# Side-chain substitutions in a minibinder for an FKBP-type isomerase

The site on this FKBP-type peptidyl-prolyl cis-trans isomerase from Comamonas posed a mixed chemical problem. Aromatic and aliphatic side chains, which favor burial, lay among arginines, acidic residues and glycine-rich loops, which need water or polar partners. A 66-residue minibinder had to accommodate both. All structures and binding effects described here, however believable, were computed rather than measured.

Target sequence: MQWASVRAFLWALPSLFLALSGTAAAEVHSNGLIFESLVQGTGPSPTASDVIKVHYRGYFPDSGKEFDSSYARNRPIEFPLGSVIACWQEGTQRMRVGGKARFTCPPSLAYGTRGSGRVIPPNATLSFDVELLGIQGR

Starting binder sequence: MTEEERREKRKKELEKWIEKYLKKQGLDPNDPEFDEILKMDFYGIPGQVDEKLHEAVKKYKERKKQ

The binder met the target through its first helix, a loop and its third helix. Each variant was made from, and compared with, the best design so far, termed the baseline. All substitutions were in the binder.

## R10Q + E13A + G44I + Q48T

In the first helix, R10 lay against target S83, V84 and I85, and E13 against G82 and S83. The backbone of binder G44 hydrogen-bonded to target Y111, while Q48 grazed target D68.

The variant scored level with the baseline and was not kept. Q10 gained a hydrogen bond to the target's V84 backbone, but I44 lost the bond to Y111, and binder E4 lost its salt bridge to target R114. Gains and losses may have cancelled.

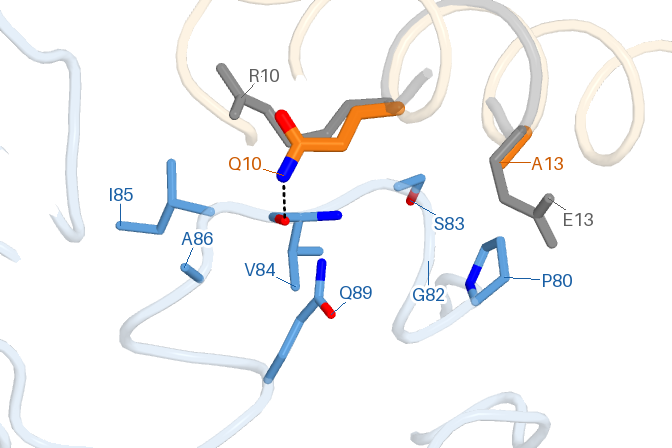
R10Q and E13A near target G82, S83, V84 and I85, with old side chains gray, new ones orange and target residues blue, as in all close-ups. Dashes in these pictures mark polar contacts in a single prediction; the discussion ignores those that don't recur across predictions.

## E3N + R7K

Binder E3 hydrogen-bonded to target T113, and R7 to the backbone of target Y111 and G115.

The pair was predicted to impair binding. Neither new residue held a steady contact. Asparagine's shorter reach and lysine's lack of a guanidinium group could each have contributed.

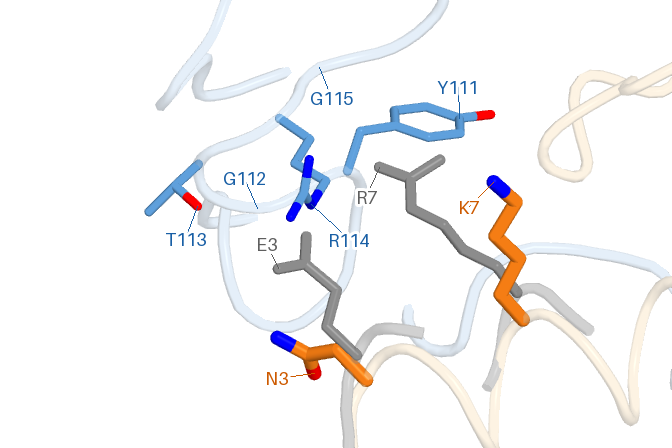
E3N and R7K beside the target segment from Y111 to G115.

## E3H + R7I + E13A + L14N

Along with the hydrogen bonds from E3 and R7, this set altered the packing of E13 on target G82 and S83, and of L14 on S83.

It came out behind in the prediction, and the binder could not be placed reliably. Isoleucine cannot supply arginine's side-chain hydrogen bonds, but no single cause could be assigned.

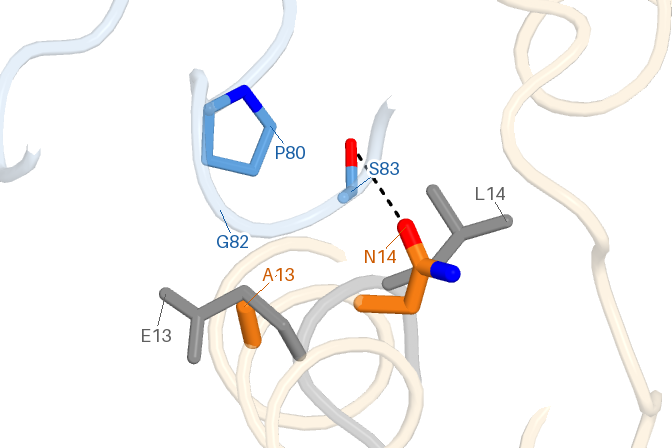
E13A and L14N near target P80, G82 and S83.

## L14Y

Binder L14, in the first helix, rested on target S83.

Tyrosine was expected to enhance affinity, and the variant became the baseline. Y14 still touched S83, while the binder loop made new contacts: Y43 hydrogen-bonded to target Y111, G44 formed a backbone-to-backbone bond with target I85, and I45 met target Y56. Binder G47 lost its bond to Y56. The larger ring may have helped indirectly, by reseating the loop.

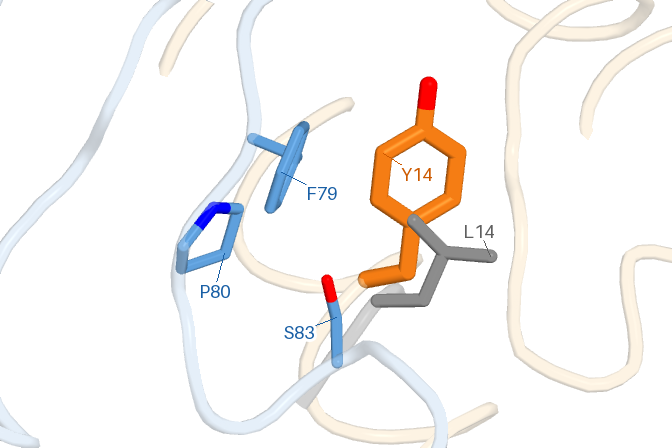
L14Y with target F79, P80 and S83.

## Y14L + Y43N + G44A + I45V

Binder Y14 touched target S83. In the loop, Y43 contacted target Y111 and S116, G44 bonded to I85, and I45 packed against Y56, I85 and W88.

These substitutions scored below the baseline. A44 lacked the bond to I85, and V45 shifted toward target F67, D68, V119 and I120. Reverting the favorable tyrosine could itself have explained the decline, leaving the loop substitutions' share uncertain.

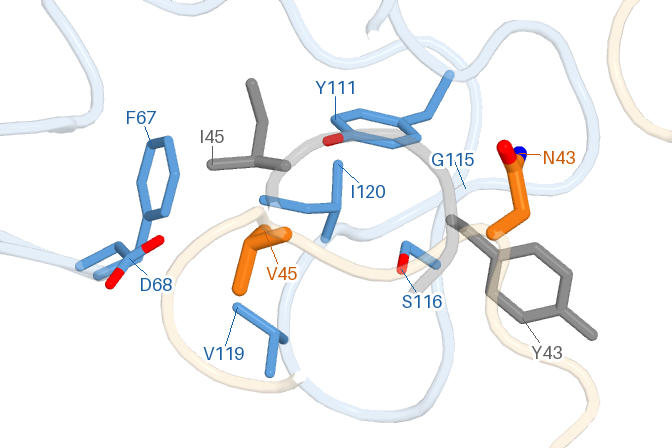
I45V and Y43N among target F67, D68, Y111, S116, V119 and I120.

## G44I + D50N

G44 supplied the backbone bond to target I85, and D50, in the third helix, formed a salt bridge with target R75.

The combination was expected to hurt. I44 bonded to target Y111 instead, binder I45 left I85, and N50 traded the salt bridge for a bond to the target's E78 backbone. A branched residue may have disturbed this loop arrangement, although G44I had appeared in a neutral variant before the I85 bond existed.

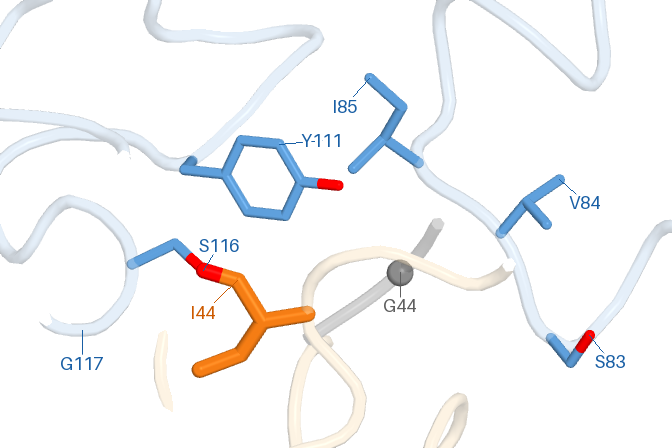
G44I near target V84, I85, Y111 and S116.

## R10Q + Y14E + Y43W + E51G

Binder R10 and Y14 shared target S83, Y43 lay on Y111 and S116, and E51 touched R73.

The variant fell far behind in the prediction, with no dependable placement. Exchanging the ring at position 14 for a charge and putting glycine in a helix were both plausible liabilities.

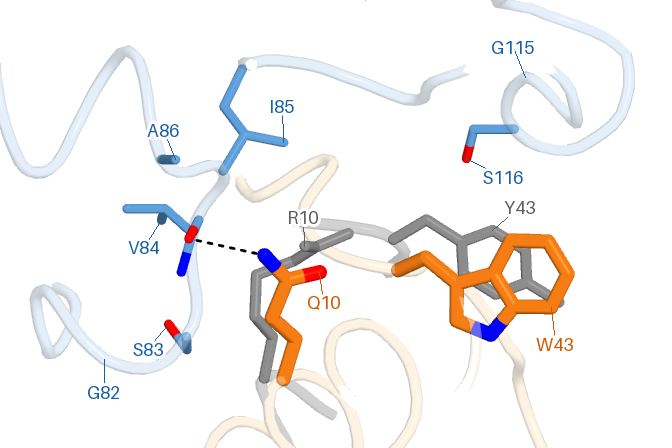
R10Q and Y43W near target S83, V84, I85 and S116.

## W17F + F42W

W17, in the first helix, covered target V51, E78, F79 and P80. Loop residue F42 had no persistent contact.

The double substitution was predicted to improve binding and was carried forward. F17 retained the same partners, and W42 reached target S83. Either a closer fit of the smaller ring on this largely nonpolar patch or the added loop contact could have been responsible.

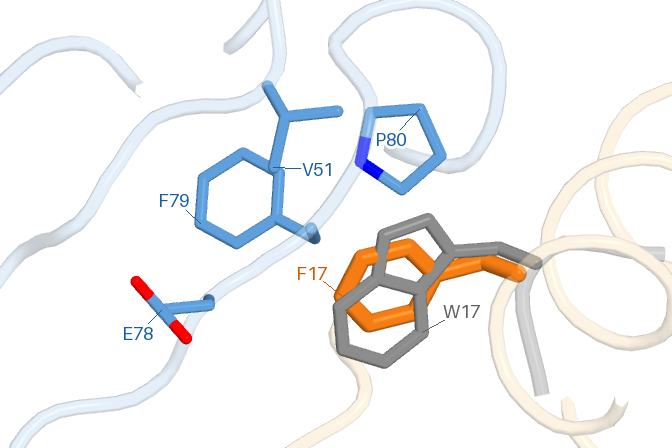
W17F against target V51, E78, F79 and P80.

## E13I + Y21R + D50S + E51N

Binder E13 lay on target P80, G82 and S83, whereas Y21 made no lasting contact. D50 and E51 formed salt bridges with target R75 and R73, respectively.

This variant came out ahead in the prediction and became the baseline. I13 offered a nonpolar surface to the same residues, and R21 gained a salt bridge to target E78 and a hydrogen bond to Q136. S50 only brushed the target, while N51 hydrogen-bonded to R75. Together, these changes apparently outweighed the lost salt bridges.

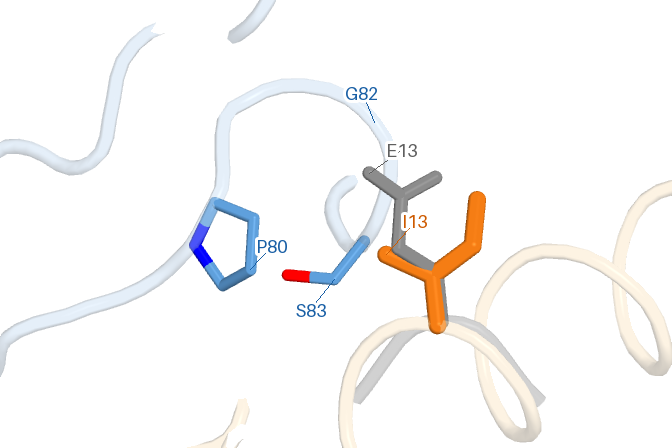
E13I beside target P80, G82 and S83.

## F17N

The ring of binder F17 spanned target V51, E78, F79 and P80.

Asparagine was expected to reduce affinity sharply. N17 kept only P80, binder Y14 lost its packing on target F79 and S83, and R21 lost its salt bridge. The ring probably both covered the patch and positioned its helical neighbors.

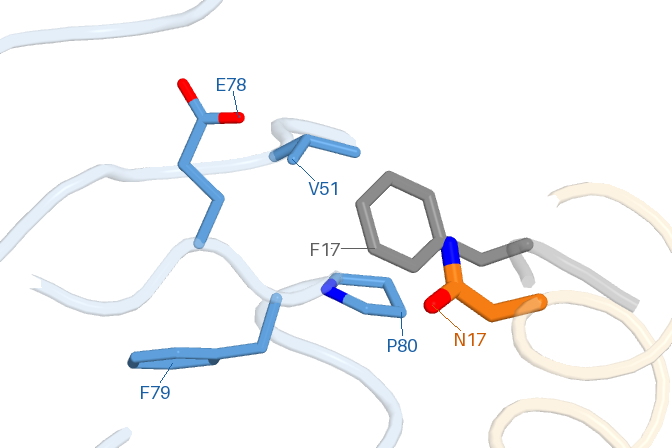
F17N with target V51, E78, F79 and P80.

## G47I + S50T

In the third helix, G47 lightly touched target Y56, R73 and I77, and S50 skimmed R75 and I77.

The pair scored far below the baseline. I47 packed on target Y56 and D68, and T50 on I77, but binder Y14 lost F79. The added contacts did not explain the result; extra bulk may have displaced the binder.

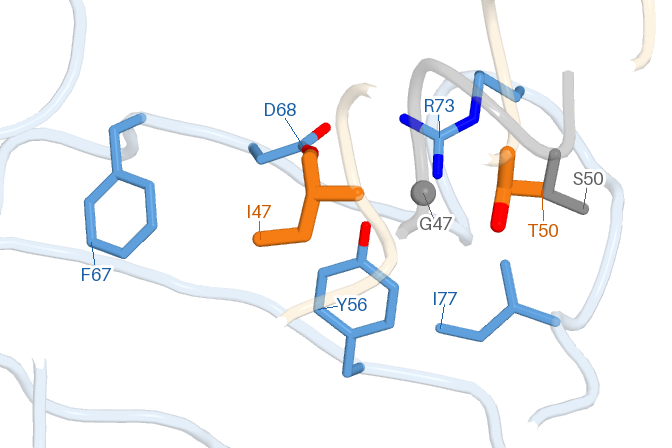
G47I and S50T near target Y56, D68, R73 and I77.

## R10P + R21Q + I45R + Q48M

Binder R10 lay along target S83, V84 and I85, and R21 engaged E78 and Q136. I45 occupied the hydrophobic pocket of target Y56, I85, W88 and F128, while Q48 grazed R73.

A large impairment of binding was predicted. P10 kept only S83, Q21 disengaged, R45 left the pocket for target Y111, and M48 made little contact. A helical proline, a lost salt bridge and a charge ill suited to the pocket were all possible causes.

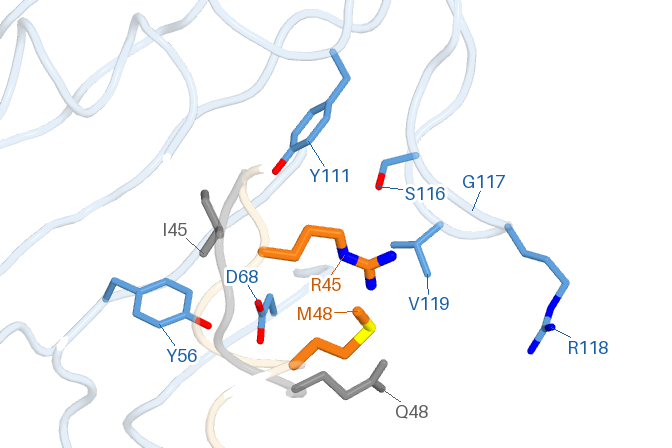
I45R and Q48M near target Y56, D68, Y111 and V119.

## E4L + F17N + D41E + Y43D

Binder E4 and D41 formed salt bridges with target R114, which Y43 also contacted. F17 covered the patch around target P80.

The set was expected to hurt considerably. L4 scarcely reached R114, E41 and D43 had no stable partners, and N17 again kept only P80. Because F17N alone scored far lower, the cost of releasing R114 remained unclear.

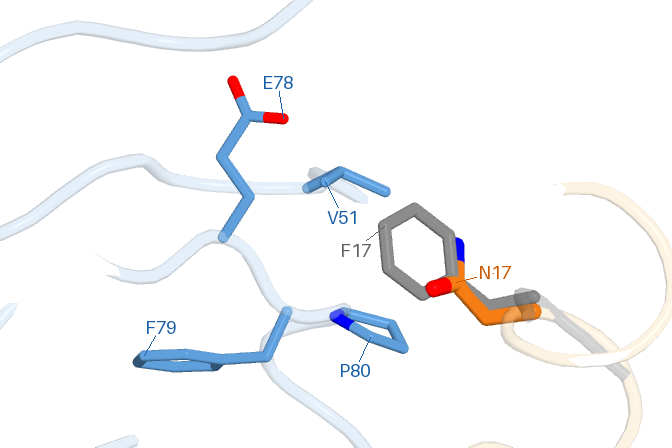
F17N near target V51, E78, F79 and P80.

## Y14N + N51Y

Binder Y14 now lay on target F79 as well as S83. N51 touched target R73 and hydrogen-bonded to R75.

The prediction put this variant well behind. N14 hydrogen-bonded to S83 but lost F79, and Y51 lost the bond to R75. Loss of the ring at position 14 was a likely contributor, in keeping with the isolated L14Y result.

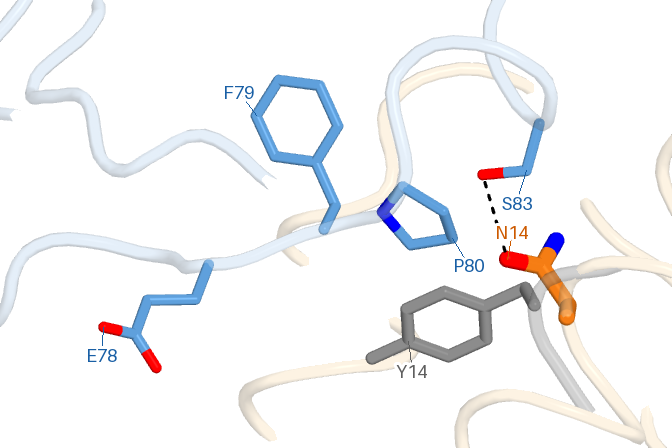
Y14N beside target F79, P80 and S83.

## P46I

Loop residue P46 made only glancing contact with target I77, F79 and V84.

Isoleucine was predicted to impair binding. It packed on F79 and V84, but binder Y14 lost F79 and Y43 lost Y111. Proline's restricted backbone may have mattered more than the extra packing.

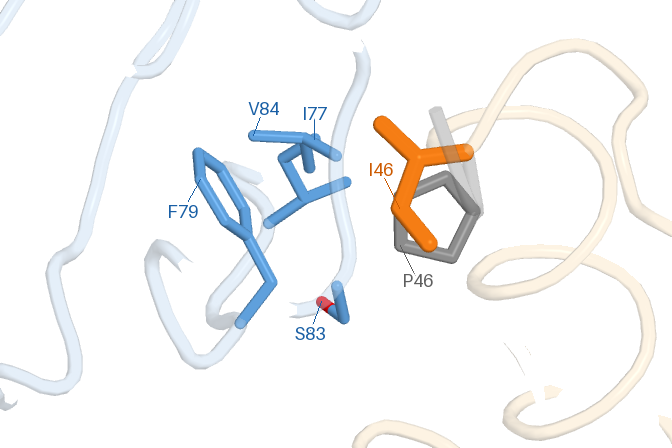
P46I among target I77, F79, S83 and V84.

## E4H + F17L + R21Q + Q48E

Binder E4 and R21 formed salt bridges with target R114 and E78, respectively. F17 lay over the P80 patch, and Q48 brushed target R73.

Affinity was expected to drop steeply, and no trustworthy complex emerged. The loss of both charged partners and the ring could not be separated.

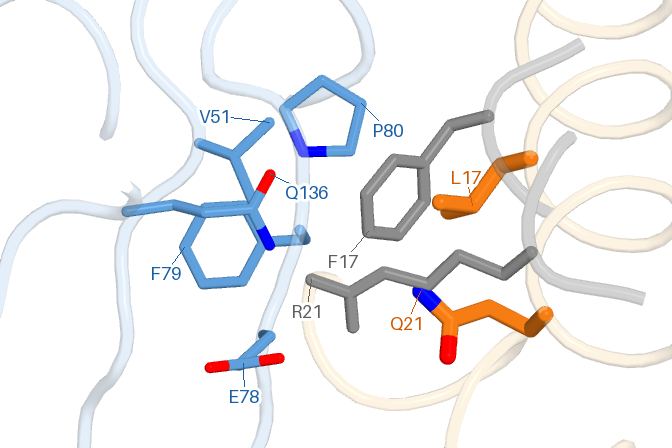
F17L and R21Q near target V51, E78, P80 and Q136.

## I13M + F17M + Y43F + I45M

Binder I13 and F17 flanked target P80, Y43 contacted Y111, R114 and S116, and I45 sat in the W88 pocket.

Though chemically conservative, the set scored far lower and gave no reliable binding mode. Flexible methionines may have fitted less well, and phenylalanine lacked tyrosine's hydroxyl.

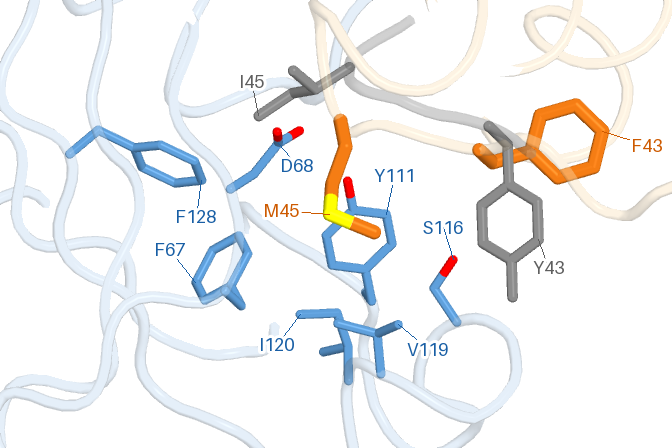
I45M and Y43F near target D68, Y111, S116 and F128.

## E4D + R10L + F17M + I45V

E4 paired with target R114, R10 lay along S83 to I85, F17 covered the P80 patch, and I45 filled the pocket.

This variant also came out far behind in the prediction, its position unresolved. Shorter side chains and the missing ring may have loosened several contacts at once.

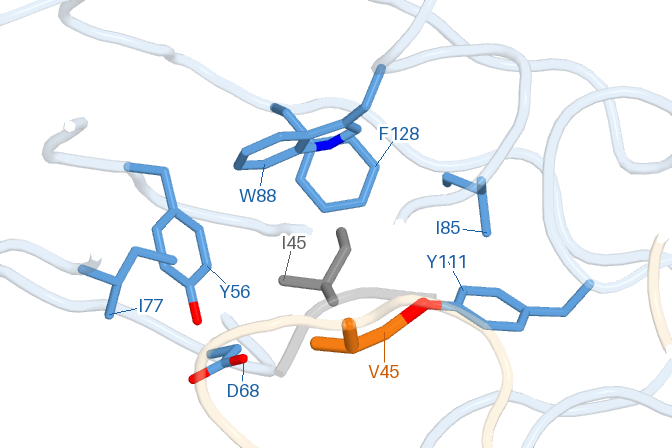
I45V among target Y56, I85, W88 and F128.

## What this target wants from a binder

The best design carried E13I + L14Y + W17F + Y21R + F42W + D50S + E51N. It scored far above the starting binder, with a confidently predicted interface.

Final binder sequence: MTEEERREKRKKIYEKFIEKRLKKQGLDPNDPEFDEILKMDWYGIPGQVSNKLHEAVKKYKERKKQ

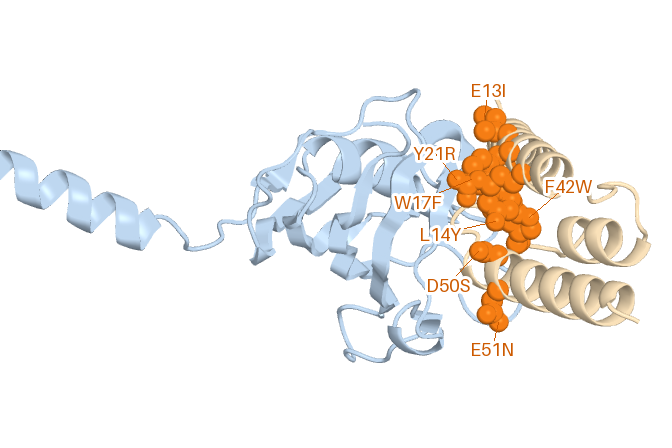
The final complex, with the target pale blue, the binder pale orange and side chains that differ from the start as orange spheres.

The predictions favored aromatic rings at binder positions 14 and 17, against target F79, P80 and S83, and proline at 46. Single substitutions supported these preferences.

Evidence elsewhere came from combined substitutions and modelled contacts. It favored isoleucine at binder position 45 for the hydrophobic pocket and at 13 beside target P80, with glycine at 44 and 47 where the binder approached closely. Favored polar partners were binder R21 for target E78, binder E4, D41 and Y43 for target R114, and binder E3 and R7 for the target's Y111 to T113 segment. Salt bridges to target R73 and R75 appeared dispensable.

The predictions argued against small polar residues in place of the helix rings, charge in the pocket, and added bulk at positions 46 and 47, even where it created new contacts.